A binder strand and two helices on a Calx-beta domain

The target is a Calx-beta domain of human Adhesion G-protein coupled receptor V1, a compact fold built from β-strands. The binder is a 91-residue minibinder, and the case follows a series of candidates, each made from the best design so far, called the baseline. No laboratory measurement stands behind any of it: the structures are models, and each effect was called from how favorably a structure predictor judged the interface.

Target sequence: QLIIIANDDAFGTLQLSAPIVRVAENHVGPIINVTRTGGAFADVSVKFKAVPITAIAGEDYSIASSDVVLLEGETSKAVPIYVINDIYPELEESFLVQLM
Starting binder sequence: QNNAAAIVIIEGGGGKEKYPEDDDGVYLKADKDPEARRFYIRNRDAFKKTAKNYSKEQLKDRIDAFKSLREILPNYAKVITHIIKILEAAQ

Folding the sequences together gives this model.
Amino acid sequence: QLIIIANDDAFGTLQLSAPIVRVAENHVGPIINVTRTGGAFADVSVKFKAVPITAIAGEDYSIASSDVVLLEGETSKAVPIYVINDIYPELEESFLVQLM
Amino acid sequence: QNNAAAIVIIEGGGGKEKYPEDDDGVYLKADKDPEARRFYIRNRDAFKKTAKNYSKEQLKDRIDAFKSLREILPNYAKVITHIIKILEAAQ
Repeated sequence: QLIIIANDDAFGTLQLSAPIVRVAENHVGPIINVTRTGGAFADVSVKFKAVPITAIAGEDYSIASSDVVLLEGETSKAVPIYVINDIYPELEESFLVQLM
Repeated sequence: QNNAAAIVIIEGGGGKEKYPEDDDGVYLKADKDPEARRFYIRNRDAFKKTAKNYSKEQLKDRIDAFKSLREILPNYAKVITHIIKILEAAQ
């Protein structure tokens, strides 16, 4: 006889924490997370890319790596993308983050 | 799986745009979402100035990005469709 219901062994589903994120030009720290729902069994990882729209990589934002790793039990992890250009007010700039 | 893409918008220090222009009739929703309208106007104005200078690869990357975003933001879908048309016209 066995009880497993409370211990779902599912690996879970990974998704970005929001479909739209607005941040100030001078924001410090993480801007978006990968969230894990429906299970947290085992370590998992996902690759992502950033596609420049009106923002420019290396000028408006930086990327520390192309992977996000969530350890077993972790349900959220920051995507390593950071805002750079906080010296002057600028018109709104944007880029896309895609999980691969 | 469902939020496989996201748009990140970097706002400049809380300043506001000088003055919003007419949306040329593209303003799009029964609920008249002012953020979707501002998003359309900003991207329309940017791409009207810059899209002719993009390479075919740069245009494709941006068109594909907007197509992905359109699938996850239904309240922006109509404005994004028009942005895509602007980019396609530059090809």

In the starting model, the binder's first strand lay between two target strands, sharing backbone hydrogen bonds with target residues 16 to 23 on one side and 93 to 99 on the other. Helix 1 of the binder crossed the charged end of this site, where its E35 formed a salt bridge with target R22 and its R42 one with target E93. Helix 2 covered a greasier patch that included target V51, I53 and L96, and the loop after it reached target P19 and I20.

The first candidate carried one swap, I72V, near the end of helix 2, and it outperformed the starting design in silico. I72 had rested against target P19, and V72 did the same with a smaller side chain. Around it, R42 lost its contacts with E92 and E93 of the target, while binder E17 gained one with target L91. These changes do not clearly explain the gain. V72 was carried forward into the baseline.

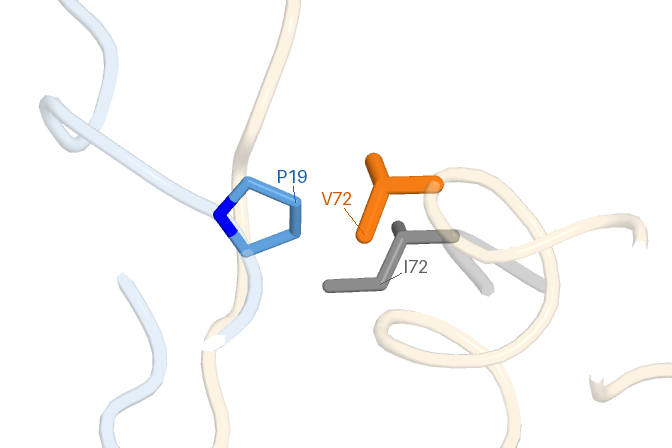
The swap I72V beside target P19, with the old side chain in gray, the new one in orange and the target in blue. The close-ups each come from a single predicted structure, whose polar contacts are dashed; a bond that most other predictions lack is treated as absent in the text.

The next candidate combined Y19W in a loop, E35D in helix 1 and A65Q in helix 2. It was predicted to weaken binding severely, and the baseline stood. W19 gained a contact with target E90, but D35 no longer held target R22, and Q65 had no steady contact where A65 had touched target V51 and L96. The shorter acid and the bulkier, polar glutamine may both have suited their places poorly; the three effects cannot be separated.

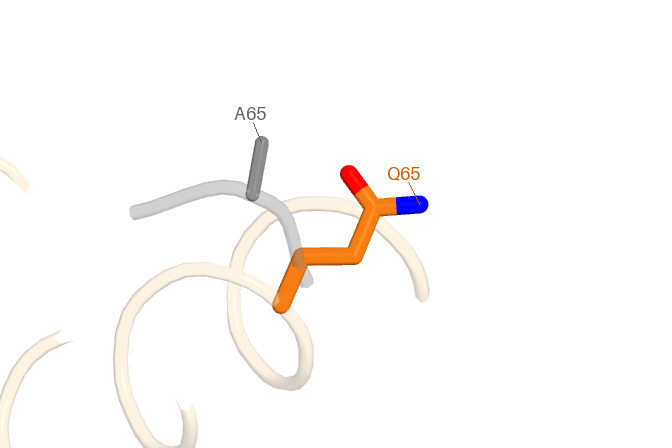
The swap A65Q in helix 2, with the old binder laid onto the new model and no target residue close enough to be drawn.

L73Q, in the loop after helix 2, was then tested alone. The candidate underperformed the baseline by a wide margin in silico and was dropped. L73 had packed against target P19 and I20; Q73 kept P19 but lost I20. A likely reason is that a polar amide is a poor substitute for a greasy side chain against these two residues. The salt bridge between binder E35 and target R22 was also missing from this model.

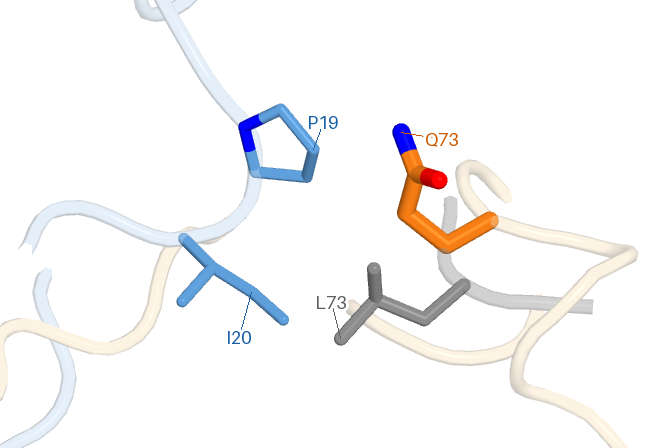
The swap L73Q near target P19 and I20.

Another candidate joined A6R and I10V, both in the binder's strand, with L73I. It fell far below the baseline in silico, so none of the three was kept. The whole pose shifted: residue 6 now paired with target P19 and V21 instead of V97, and residue 10 with V23 and E25 instead of E93. V10 touched target A24, where I10 had covered E25 and D60, while I73 still met P19 and I20. A long, charged arginine in place of a small alanine may have disturbed the strand, but the swaps were not tested apart.

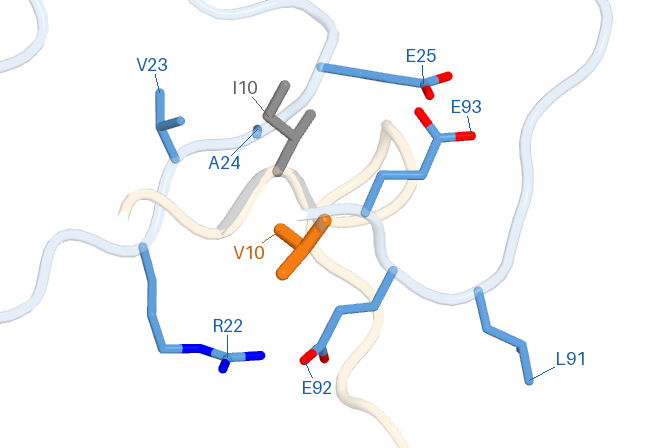
The swap I10V among target residues R22 to E25 and L91 to E93.

N43H changed a residue on helix 1, and this candidate was predicted to strengthen binding relative to the baseline. N43 had made only marginal contact with target I53. H43 packed against I53 and formed a hydrogen bond with target S94, which suggests that an aromatic ring with polar atoms can serve both neighbors at once. H43 joined V72 in the baseline.

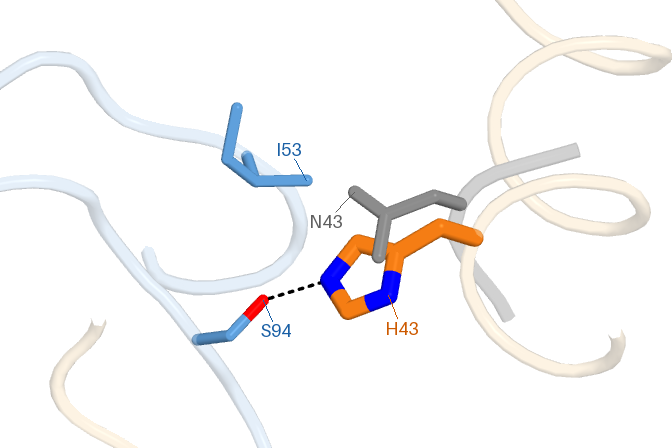
The swap N43H between target I53 and S94.

In the candidate with I9T, a swap in the middle of the strand, predicted binding was essentially unchanged, and the baseline kept I9. T9 held the same backbone hydrogen bonds with target V21 and V23 and still touched R22 and E92. Threonine, like isoleucine, is branched next to the backbone and sits comfortably in strands, which may be why it was tolerated. The E35 salt bridge with target R22 disappeared here without a visible penalty.

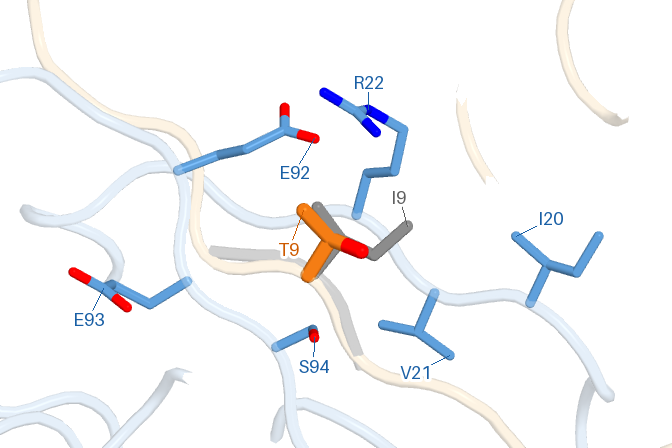
The swap I9T in the binder strand, near target V21, R22 and E92.

A4K was made at the start of the binder, just before the strand. The candidate performed on a par with the baseline in silico, and A4 stayed. The backbone hydrogen bond with target L99 survived, and the lysine side chain added one to the backbone of target L14. That extra bond may count for little because lysine is long and flexible.

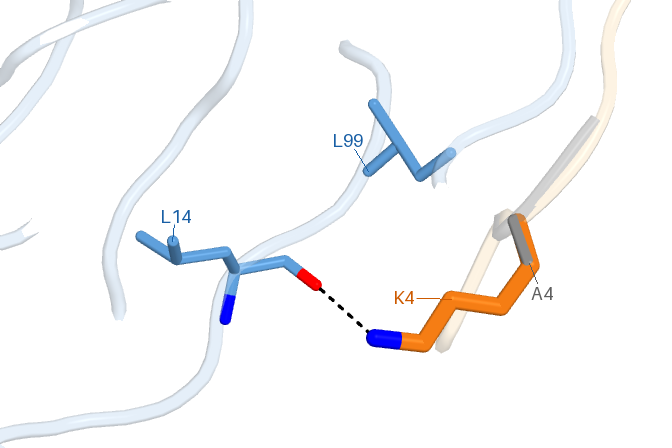
The swap A4K near target L14 and L99.

The candidate with A6S, in the strand, underperformed the baseline in silico and was set aside. S6 kept the alanine's contact with target P19 and its backbone pairing with V97, and its side chain even gained a hydrogen bond to the backbone of target A18. The contacts therefore do not account for the loss.

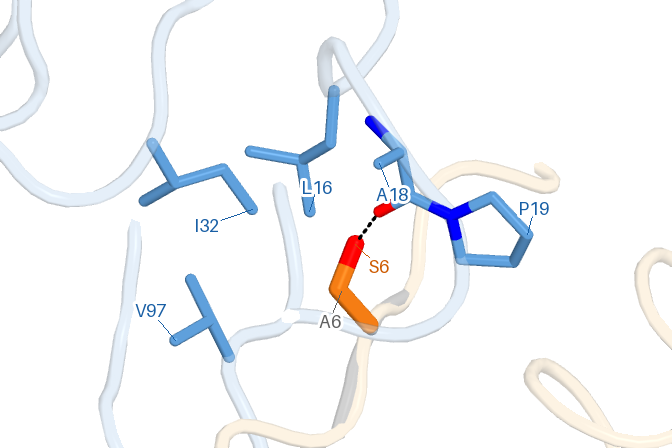
The swap A6S near target A18, P19 and V97.

Two swaps came together in the following candidate, I7L in the strand and S68I in helix 2. It outperformed the baseline in silico, and both were carried forward. L7 kept its backbone bonds with target P19 and V21 and its packing on I20, but gave up contacts with S94 and L96. S68 had hydrogen-bonded to target Q98; I68 packed on L96 instead. Greasy contact at L96 may be worth more than the lost hydrogen bond, though the pair was never split.

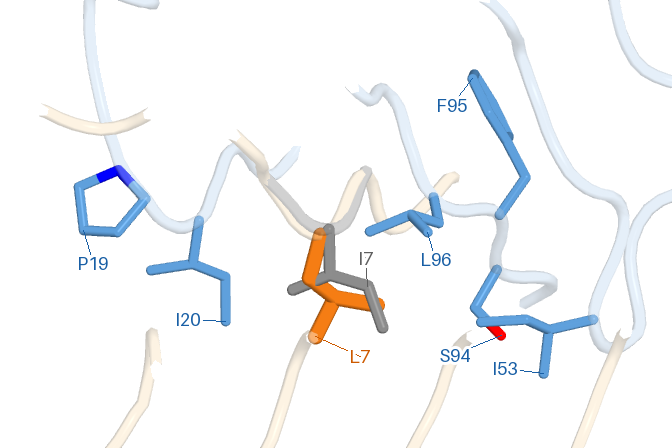
The swap I7L near target P19, I20, S94 and L96.

A4K then returned, joined by E17Y in a loop and D61E in helix 2. This candidate was predicted to bind more strongly than the baseline, and all three swaps were kept. K4 again reached the backbone of target L14. Y17 packed on target L91, where E17 had no steady contact, and E61 lay against V51 and P52, which D61 had hardly reached. Tyrosine's broad ring plausibly suits a leucine, but the gain belongs to the trio as tested.

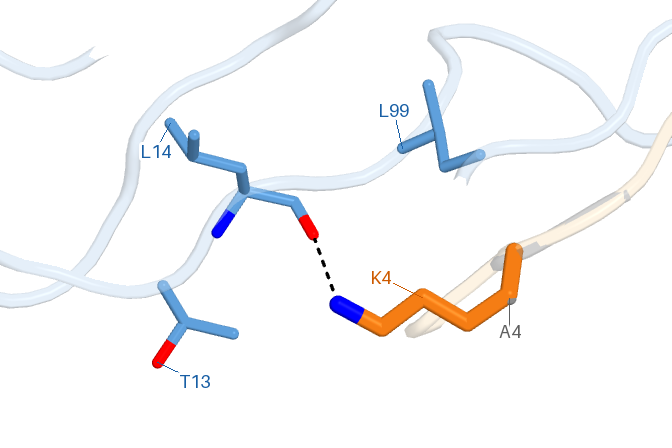
The swap A4K near target T13, L14 and L99.

I10N in the strand was paired with Y54I in a loop. The candidate underperformed the baseline heavily in silico, and neither swap was kept. I10 had packed against E25, D60, V83 and F95 of the target; N10 retained only the backbone pairing with E93. Residue 54 had made little contact before the swap and made no steady contact after it. Losing a greasy side chain from that pocket is the likelier cause, although the two swaps were not separated.

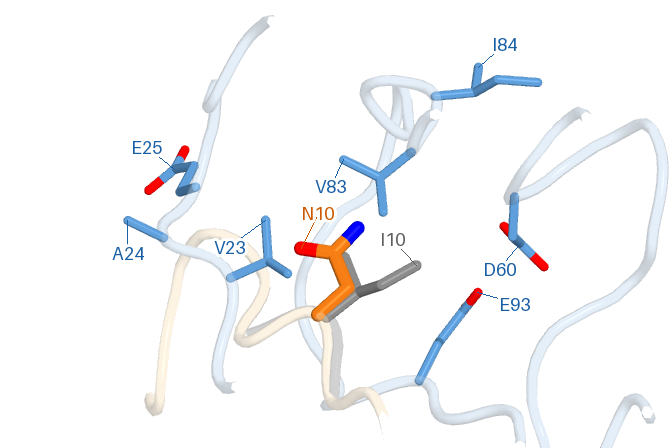
The swap I10N near target E25, D60, V83 and E93.

The candidate with G15K in a loop and E35W in helix 1 was also predicted to bind far more weakly, and the baseline was unchanged. Neither G15 nor K15 had a steady contact with the target. W35 packed on target I20 but could not replace the salt bridge that E35 had made with R22. Trading an acid for a neutral ring beside an arginine probably hurt, with G15K's share unknown.

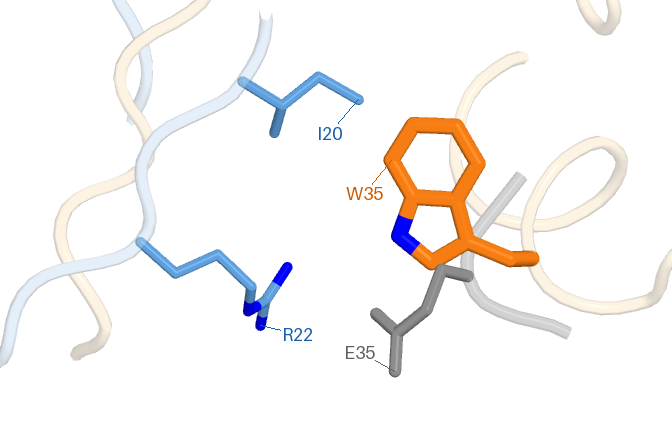
The swap E35W near target I20 and R22.

I9Q, F66M and L73F were tried as a set, touching the strand, helix 2 and the loop after it. The candidate came out weaker than the baseline in silico, and all three were dropped. Q9 hydrogen-bonded to target R22 but no longer packed on E92. M66 still met I53, and F73 still met P19 and I20, while binder Y76 lost its contact with I20. The larger ring at position 73 may have crowded Y76, but the contacts do not settle which swap mattered.

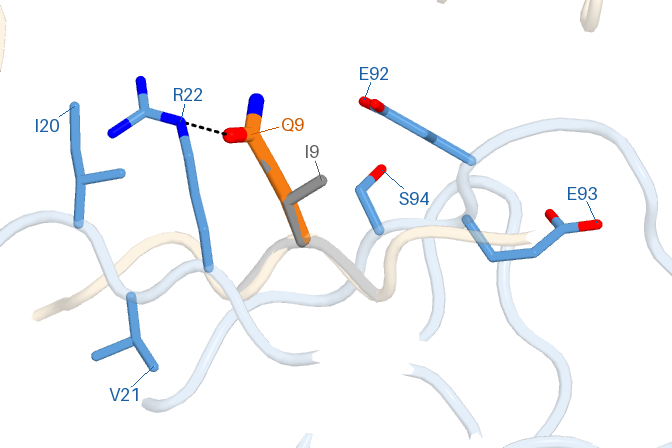
The swap I9Q near target V21, R22 and E92.

With N3D, at the binder's start, the candidate was predicted to bind about as well as the baseline, which kept N3. D3 preserved the backbone hydrogen bond with target L16 and shifted its side-chain contact from P19 to Q15. The preserved backbone bond may explain the tolerance.

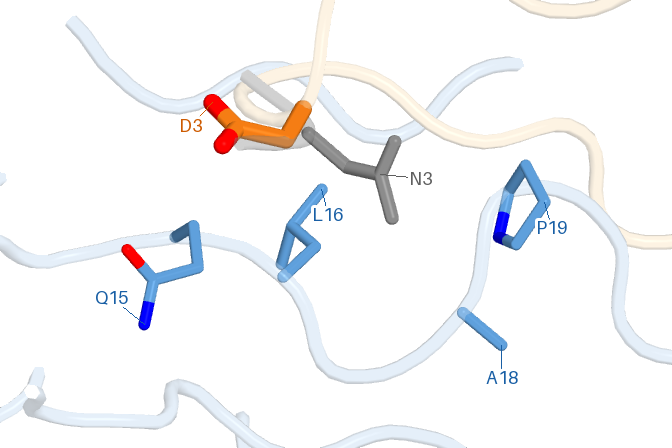
The swap N3D near target Q15, L16 and P19.

E21D, in a loop, left the candidate level with the baseline in silico, and E21 stayed. Neither side chain had a steady contact with the target, and the swap kept the negative charge, so little change would be expected.

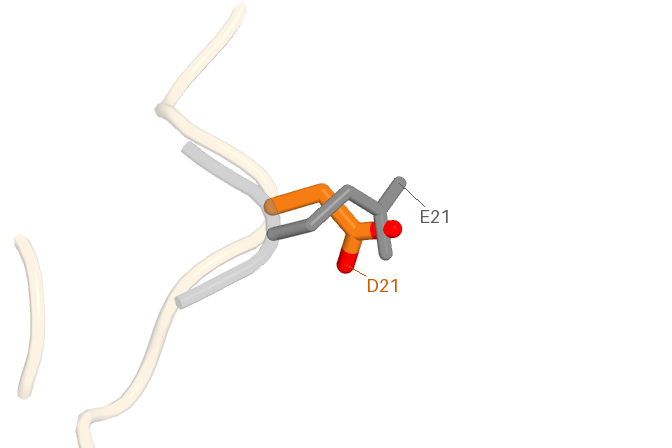
The swap E21D in a binder loop, with no target residue close enough to be drawn.

A further candidate joined I10E in the strand with E35D in helix 1. It underperformed the baseline by a large margin in silico, and neither swap was adopted. The model did not settle on a reliable placement for either residue, so no new contacts can be read. Putting an acid at position 10, near target E25, D60 and E93, would be expected to cause repulsion, though E35D may have contributed.

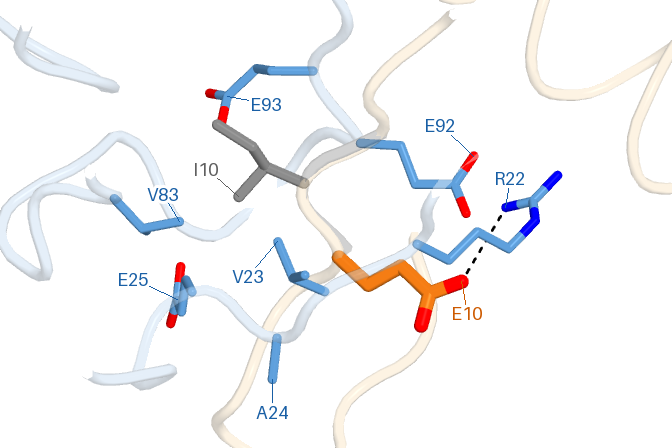
The swap I10E near target E25, V83, E92 and E93.

The best design overall was therefore the baseline reached with A4K/E17Y/D61E, which also carried I72V, N43H, I7L and S68I. It outperformed the starting design by a large margin in silico.

Final binder sequence: QNNKAALVIIEGGGGKYKYPEDDDGVYLKADKDPEARRFYIRHRDAFKKTAKNYSKEQLKERIDAFKILREVLPNYAKVITHIIKILEAAQ

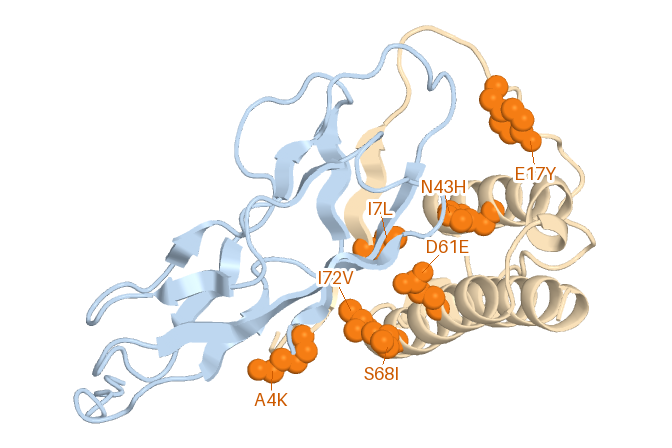
The whole final complex, with the target in pale blue, the binder in pale orange and the side chains that differ from the start as orange spheres.

For this target, the predictions favor a binder strand that pairs with both neighboring target strands and carries side chains fitted to each spot. Position 6 is best left as a small alanine: serine alone was worse, and arginine failed in company. Position 10 calls for isoleucine against E25, D60, V83 and F95; valine, asparagine and glutamate all sat in candidates that did far worse, though never alone. Position 9 is more forgiving, since threonine matched isoleucine.

On the helices, histidine at 43 is favored beside I53 and S94, and valine at 72 against P19. Isoleucine at 68, facing L96, was favored together with leucine at 7. Leucine at 73 should stay greasy, as glutamine alone was costly; isoleucine and phenylalanine there appeared only in mixed sets that lost. Glutamate at 35 suits R22, and aspartate and tryptophan came only in failing sets, yet the salt bridge itself vanished once without harm. Tyrosine at 17 on L91 and glutamate at 61 by V51 and P52 are promising, but were tested only together with A4K, which had made no difference alone in an earlier baseline. What the predictions advise against is polar or charged side chains in the greasy contacts at 10 and 73, and bulk at the small position 6.